Designing an antibody Fv against an AlpA family regulator

A tryptophan on one of the target's helices is the landmark of this site, amid leucines, a second tryptophan and several glutamates. The target is an AlpA family transcriptional regulator from Actinomycetes.

Target sequence: MTASTARDQLTVSQLCEELQISRSTFYEWRQKGRAPVCLVLPNGSLRIRRRDLDRWLATCEEAA

Starting Fv: VH: EVKLVESGGGLVKPGGSLKLSCAASGFKLENLFMSWVRQTPEKRLEWVATITPFPPIDYSLDSVKGRFTFFRDNARNTLYLQMSSLRSEDTAMYFCSRLRLRRRKIYWGQGTLVTVSS VL: DVLMTQTPLSLPVGLGDQASISCRSSQSLTYSNGNAYFEWYLQKPGQSPKLLIYKASNRASGVPDRFSGSGSGTDFTLKISRVEAEDLGVYYCFQSLHTPRTFGGGTKLEIK

Modelled complex:
């Protein structure tokens, strides 16, 4: 079996659990243009690609 | 080396104010996840707040909302906790920490003691 | 608030003995994705707390394999297979699923 390279998408709830933040913090970040890049689904719900979360985190967790 | 040093603790009367500092060295604290945790005289640990890269602060304890504010001074590479309307229940050793969420590491300072007493 | 109840409060052991510490939460800490938002910390005398175990069973970086964590839902256990003098201190459980985030009351590990 070859290693999986499938891209994961997170819900807002999953993102908040991974970042250890409240949903209200996330939505305020998004309103202010500071949240990770979001995909908007046809029903209006949000998804975050793992790749985009990782890039966003690289600016917030890496040592100088 | 990565290091965090808290300071600014002391004895203060109820209703008073105090400003704690958390000086970082070996890394730039700008836009990083940080936290404040306190330990009471009874040795209970309390997660006070997660200091997120961008506002708003993710308060954990409801009892400190409106009384504790947090801010960064990037020029001094220092995180501040401004406390006001202090109560005896706020007496604790205050630790700041740097959170490395993906790497599952937490770097801690040695703490600074706040005593709120008549 | 989620109450985290640790037992025992004090645990005297001999060097080389096995030690076991329990933590029970008042609400489930296992989310629908199967992850437990549960951690163990050790605070050695005169030091700040240090992360030992995250997600109930994963050792943090640099933690010896004599430490093992297990459990899910509301019941969690930390085991130390061969206690060493450097393991002395107070062990705290911690949950991060519910706000406020809460610690247990601590278990003091002492050498007889």
């Amino acid at each position: 079996m070859t290693a999986s390279t499938a891209r994961d998408q997170l819900t807002v709830s999953q993102l908040c659990e991974e970042l250890q933040i409240s949903r209200s913090t996330f939505y305020e970040w998004r309103q202010k243009g500071r949240a990770p890049v979001c995909l908007v689904l046809p029903n209006g719900s949000l998804r975050i690609r793992r790749r985009d979360l990782d890039r966003w985190l690289a600016t917030c967790e890496e040592a100088a | 080396e990565v290091k965090l040093v808290e300071s600014g603790g002391g004895l203060v009367k109820p209703g008073g104010s105090l400003k704690l500092s958390c000086a970082a060295s070996g890394f730039k604290l700008e836009n990083l996840f940080m936290s404040w945790v306190r330990q009471t005289p009874e040795k209970r640990l309390e997660w006070v707040a997660t200091i997120t890269p961008f506002p708003p602060i993710d308060y954990s304890l409801d009892s400190v909302k409106g009384r504790f504010t947090f801010f960064r001074d990037n020029a001094r590479n220092t995180l501040y906790l401004q406390m006001s309307s202090l109560r005896s229940e706020d007496t604790a050793m205050y630790f700041c920490s740097r959170l490395r969420l993906r790497r599952r590491k937490i770097y801690w300072g040695q703490g600074t003691l706040v005593t709120v007493s008549s | 608030d989620v109450l985290m109840t640790q037992t025992p409060l004090s645990l005297p052991v001999g060097l080389g003995d096995q030690a076991s510490i329990s933590c029970r939460s008042s609400q489930s800490l296992t989310y629908s994705n199967g992850n437990a938002y549960f951690e163990w910390y050790l605070q050695k005398p005169g030091q700040s707390p240090k992360l030992l175990i995250y997600k109930a069973s994963n050792r943090a970086s640099g933690v010896p394999d004599r430490f093992s964590g297990s459990g899910s839902g509301t019941d969690f256990t930390l085991k130390i297979s061969r206690v060493e003098a450097e393991d002395l201190g107070v062990y705290y459980c911690f949950q991060s699923l519910h706000t406020p985030r809460t610690f247990g009351g601590g278990t003091k590990l002492e050498i007889k």

All structures and binding effects here are computed, and would take experiments to confirm. Binder residues are marked VH or VL and numbered sequentially along each chain. Each mutant builds on the running best, initially the starting Fv, and only improvements are carried forward.

Problem: VH Asp58 hydrogen-bonds to the backbone of target Ser22, and VL Tyr31 rests against target Glu17. What follows from VH Asp58 to Val with VL Tyr31 to Ala?

Solution: Predicted binding is essentially unchanged. The mutant cannot be placed reliably, so its contacts offer no explanation.

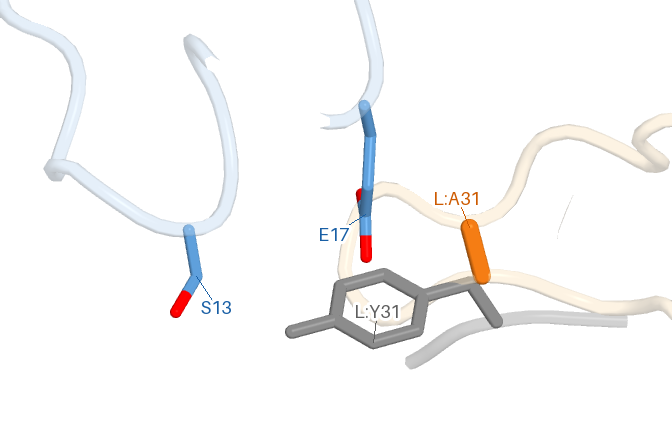
VL Tyr31 to Ala, overlaid on the earlier pose, with the old side chain gray, the new orange, and target Ser13 and Glu17 blue. The close-ups each come from a single predicted structure, whose polar contacts are dashed; the text follows the consensus of the predictions, so the two can differ.

Problem: VH Phe33 contacts target Trp29, Trp56 and Cys60, while VH Asp58 bonds to target Ser22. What do VH Phe33 to Trp and Asp58 to Tyr do?

Solution: They leave predicted binding about level. The Fv docks differently, with VH Trp33 against target Leu57, Cys60 and Glu61 and no stable partner for VH Tyr58. New packing may offset the lost contacts.

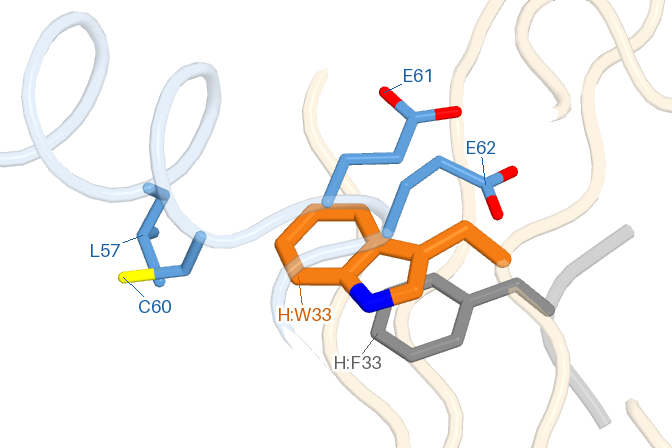
VH Phe33 to Trp in the new pose, beside target Leu57, Cys60 and Glu61.

Problem: VH Arg102 forms salt bridges with target Asp54 and Glu62 and contacts Leu57 and Glu61; VL Asn33 grazes target Glu17. How does VH Arg102 to Pro with VL Asn33 to Phe fare?

Solution: Predicted binding hardly moves. Neither new residue holds the target, but the pose shifts and VH Asp58 gains hydrogen bonds to target Ser22 and Thr25, perhaps compensating.

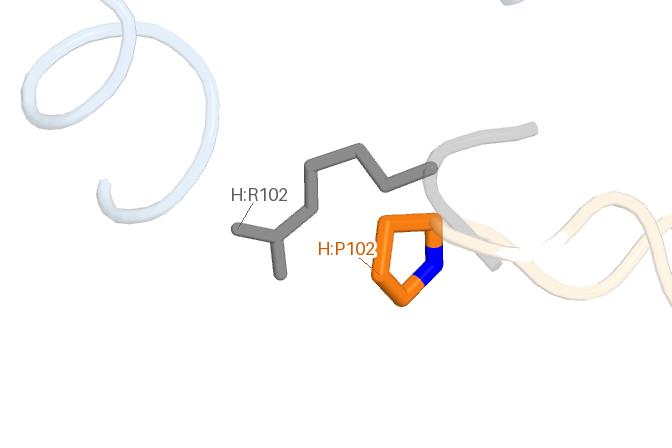
VH Arg102 to Pro in the new pose, with no target residue nearby.

Problem: VH Phe33 meets both target tryptophans, and the VH Pro55 backbone bonds to target Trp29. What about VH Phe33 to Trp with Pro55 to Ser?

Solution: There is little change in predicted binding. VH Trp33 touches both tryptophans plus target Leu19 and Ile21. VH Ser55 makes no lasting contact, but the VH Pro53 backbone now bonds to target Trp29, suggesting an even trade.

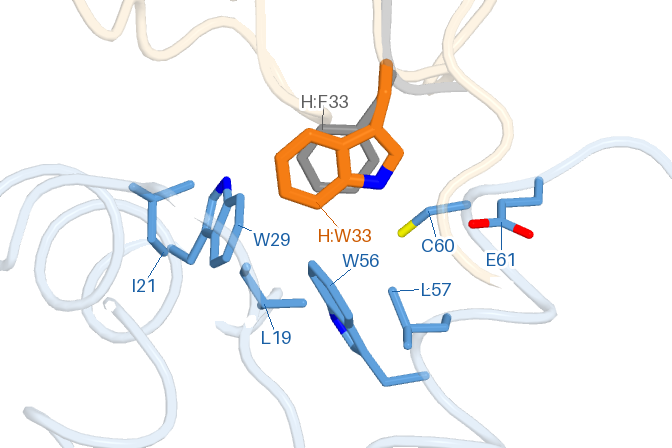
VH Phe33 to Trp among target Leu19, Ile21, Trp29 and Trp56.

Problem: VH Arg102 pairs with target Asp54 and Glu62, and VH Arg103 with that same glutamate. What comes of VH Arg102 to Gln with Arg103 to Lys?

Solution: Predicted binding stays much the same. VH Gln102 only brushes target Asp54 and Leu57, and VH Lys103 finds no regular partner, so these salt bridges seem dispensable.

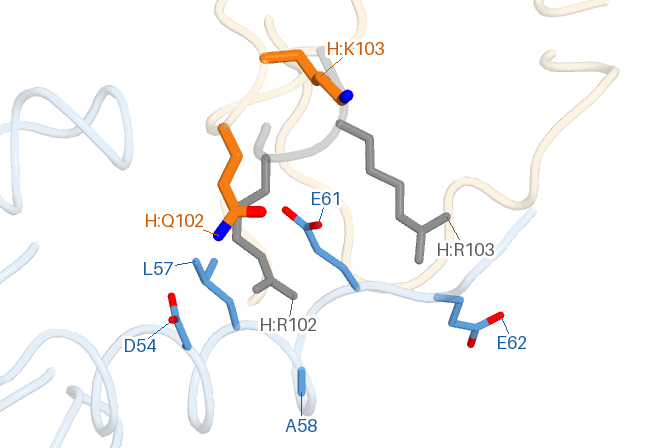
VH Arg102 to Gln and Arg103 to Lys, near target Asp54, Leu57 and Glu62.

Problem: VH Pro55 bonds through its backbone to target Trp29, and VH Arg100 skims target Glu61 and Glu62. What do VH Pro55 to Ser and Arg100 to Leu do?

Solution: Predicted binding is improved, and both mutations join the running best. VH Leu100 lies against target Glu61, VH Ser55 grazes target Lys32, and VH Pro53 bonds to target Trp29. Leucine may suit the glutamate's nonpolar stem, though neither mutation is tested alone.

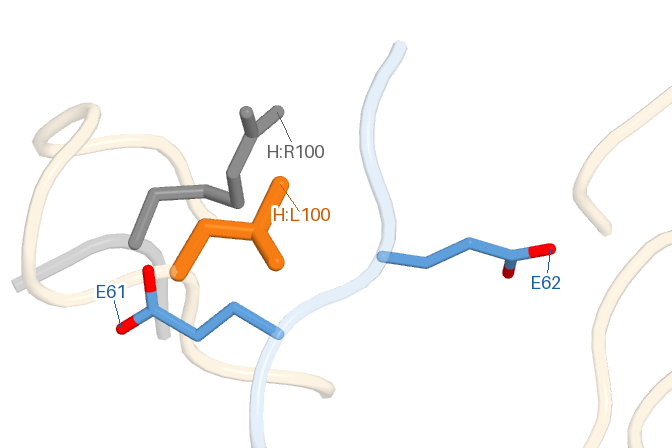
VH Arg100 to Leu beside target Glu61 and Glu62.

Problem: VH Phe33 sits against target Trp29 and Trp56, and VH Arg103 now against target Ala64. What follows from VH Phe33 to Glu with Arg103 to Val?

Solution: Predicted binding is sharply reduced, and no reliable pose emerges. Burying a charge against two tryptophans is probably costly, although the valine may contribute.

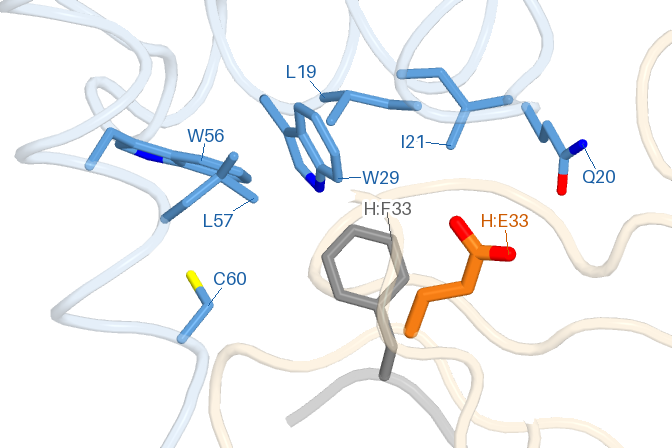
VH Phe33 to Glu, overlaid on the earlier pose near target Trp29 and Trp56.

Problem: VL Asn33 has no consistent contact with the target. What does VL Asn33 to Ser do?

Solution: It reduces predicted binding. Serine also lacks a partner, while VH Thr52 and Pro56 lose their packing against target Thr25. Local contacts do not explain this.

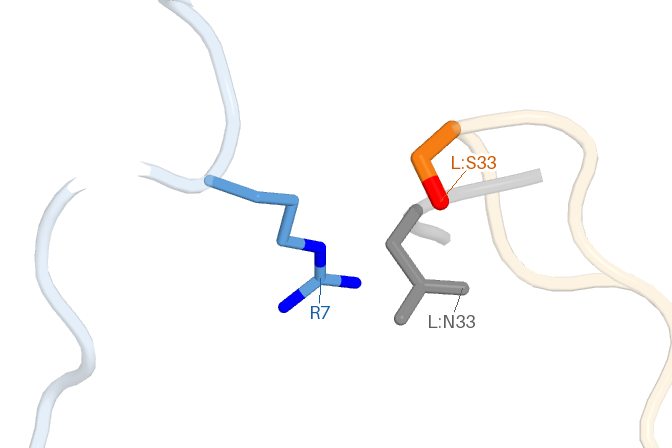
VL Asn33 to Ser in the new pose, with target Arg7.

Problem: VH Phe54 nestles among target Trp29, Arg34, Trp56 and Cys60; VH Arg102 touches target Leu57 and pairs with Glu61. How does VH Phe54 to Gln with Arg102 to Asp fare?

Solution: A large reduction in predicted binding results, with the pose uncertain. Losing aromatic packing, placing an acid beside target acids, or both could be responsible.

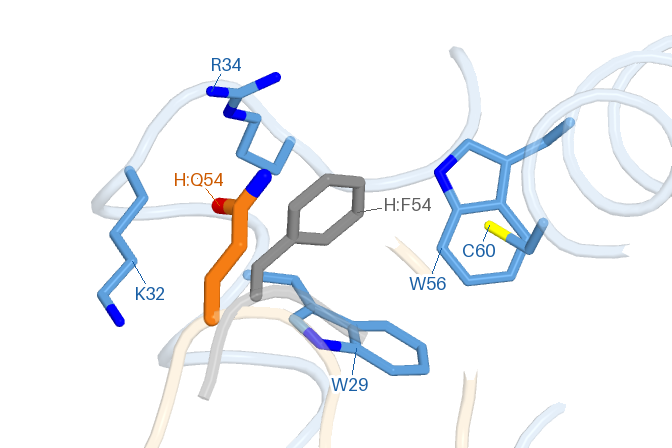
VH Phe54 to Gln, overlaid on the earlier pose near target Trp29, Arg34 and Trp56.

Problem: VH Leu99 just reaches target Glu61. What about VH Leu99 to Ile?

Solution: Predicted binding is effectively unchanged. Isoleucine makes the same glancing contact, so branching probably matters little here.

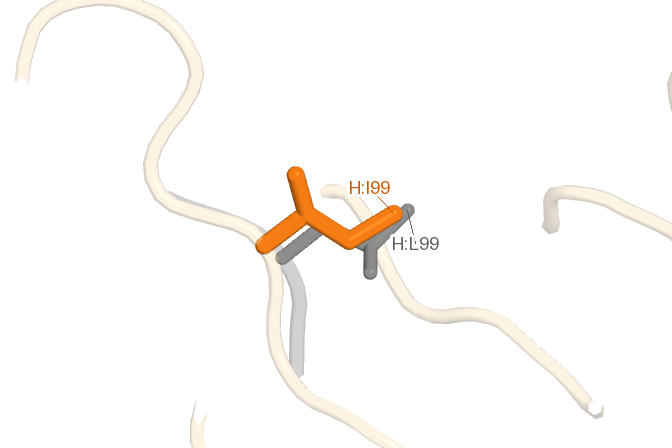
VH Leu99 to Ile, with no target residue close enough to draw.

Problem: VL Tyr31 leans on target Glu17. What does VL Tyr31 to Ala do alone?

Solution: This mutant improves predicted binding and becomes the running best. Alanine still touches target Glu17, and VL Ser32 gains backbone and side-chain hydrogen bonds to it, perhaps because removing the ring makes room. VH Asp58 to Val may have masked this benefit earlier, though the background also differed.

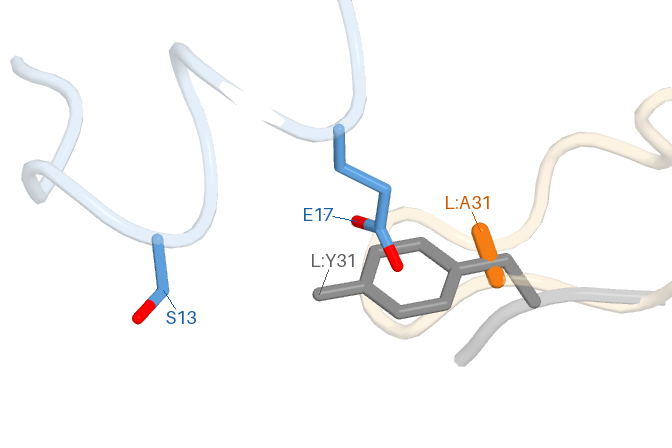
VL Tyr31 to Ala beside target Ser13 and Glu17.

Problem: VH Pro56 contacts target Thr25, Glu28 and Trp29, and VL Arg101 bonds to the target Gln20 backbone. What comes of VH Pro56 to Tyr with VL Arg101 to His?

Solution: Predicted binding is greatly reduced. VH Tyr56 misses target Thr25, VL His101 loses the hydrogen bond, and VH Phe33 leaves target Trp29. Tyrosine's bulk or histidine's shorter reach may unsettle the interface.

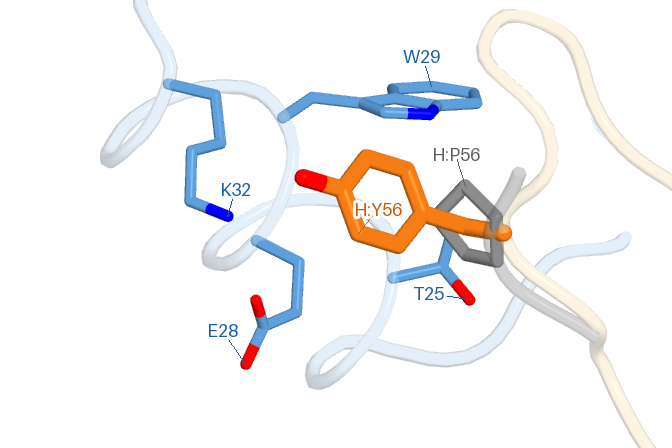
VH Pro56 to Tyr near target Thr25, Glu28 and Trp29.

Problem: VH Ser55 lightly touches target Lys32. What follows from VH Ser55 to Glu?

Solution: The result is reduced predicted binding. No salt bridge forms with the lysine, and VH Pro53 loses its hold on target Trp29, suggesting a disturbed loop.

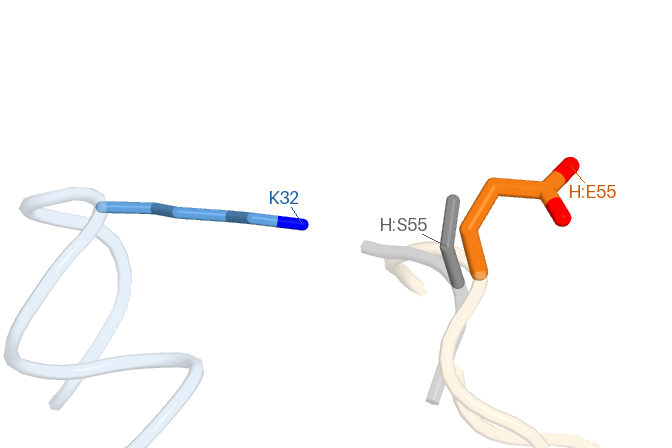
VH Ser55 to Glu with target Lys32.

Problem: VH Asp58 touches target Ile21 and hydrogen-bonds to Ser22 and Thr25; VL Ser32 bonds to target Glu17. What do VH Asp58 to Asn and VL Ser32 to Gly do?

Solution: Together they reduce predicted binding substantially. VH Asn58 keeps similar contacts, but VL Gly32 scarcely reaches target Glu17, and VH Phe33 parts from target Trp29. Losing serine's bonds is a plausible cause, though the lost charge could matter too.

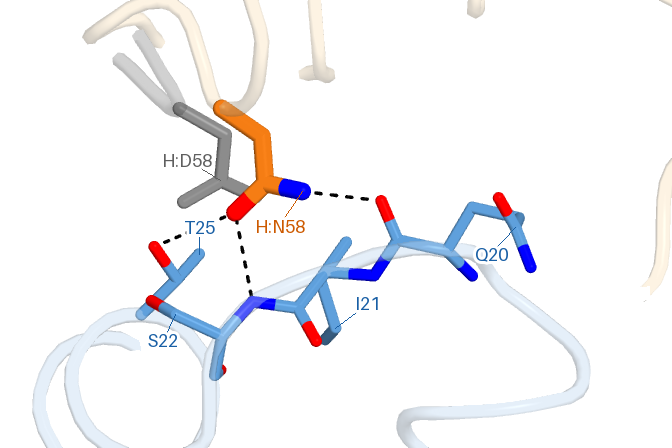
VH Asp58 to Asn beside target Gln20, Ile21, Ser22 and Thr25.

Problem: VH Leu32 contacts target Cys60 and Glu61; VH Leu101 touches target Leu19 and bonds through its backbone to target Glu61. How does VH Leu32 to Ala with Leu101 to Ile fare?

Solution: Predicted binding improves, giving a new running best. VH Ile101 adds target Leu57 to those contacts. VH Ala32 disengages, while VH Asn31 reaches target Cys60 and VH Lys28 reaches target Ala64. Either rearrangement could underlie the gain.

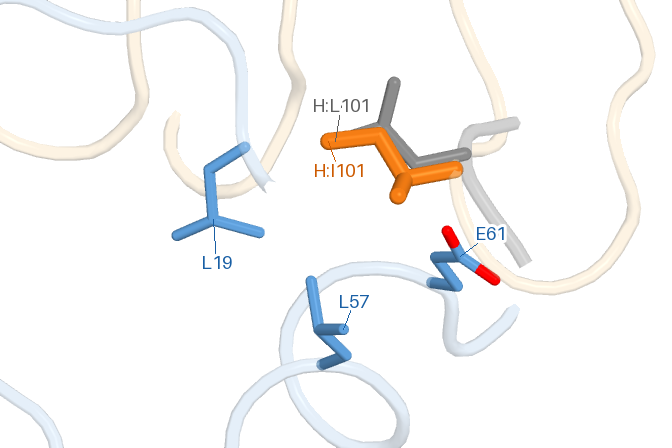
VH Leu101 to Ile among target Leu19, Leu57 and Glu61.

Problem: VH Leu99 now lacks a stable contact, and VH Ile101 lies against target Leu19 and Leu57. What about VH Leu99 to Lys with Ile101 to Phe?

Solution: The pair improves predicted binding and is kept. VH Phe101 retains the same partners, VH Lys99 has none, and VH Glu30 gains a salt bridge with target Arg34. The ring may cover the leucines more fully, or lysine may complement the acidic surface from a distance.

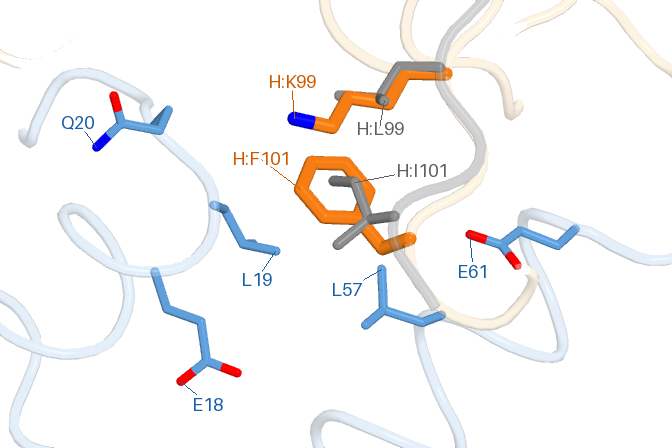
VH Leu99 to Lys and Ile101 to Phe, with target Leu19, Leu57 and Glu61.

This last mutant is the overall best, with predicted binding greatly improved over the start. It carries VH Leu32 to Ala, Pro55 to Ser, Leu99 to Lys, Arg100 to Leu and Leu101 to Phe, plus VL Tyr31 to Ala.

Final Fv: VH: EVKLVESGGGLVKPGGSLKLSCAASGFKLENAFMSWVRQTPEKRLEWVATITPFSPIDYSLDSVKGRFTFFRDNARNTLYLQMSSLRSEDTAMYFCSRKLFRRRKIYWGQGTLVTVSS VL: DVLMTQTPLSLPVGLGDQASISCRSSQSLTASNGNAYFEWYLQKPGQSPKLLIYKASNRASGVPDRFSGSGSGTDFTLKISRVEAEDLGVYYCFQSLHTPRTFGGGTKLEIK

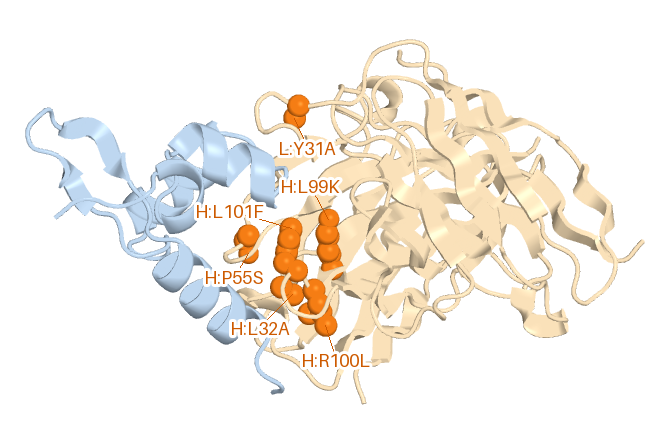
The final complex, with the target pale blue, the binder pale orange and mutated side chains as orange spheres.

The predictions favor a hydrophobic center: aromatic rings at VH 33 and 54 against target Trp29 and Trp56, a large nonpolar residue at VH 101 against target Leu19 and Leu57, and leucine at VH 100 along target Glu61. Around it they favor hydrogen bonds from VH Asp58 to target Ser22 and Thr25, from VL Arg101 to the target Gln20 backbone, and from VL Ser32 to target Glu17, with a small neighbor at VL 31. The starting salt bridges of VH 102 and 103 appear optional.

The predictions disfavor glutamate at VH 55 and serine at VL 33. On the weaker evidence of paired mutations, they also disfavor polar replacements for the central rings, an acid at VH 102, bulk at VH 56 and removal of the VL hydrogen bonds.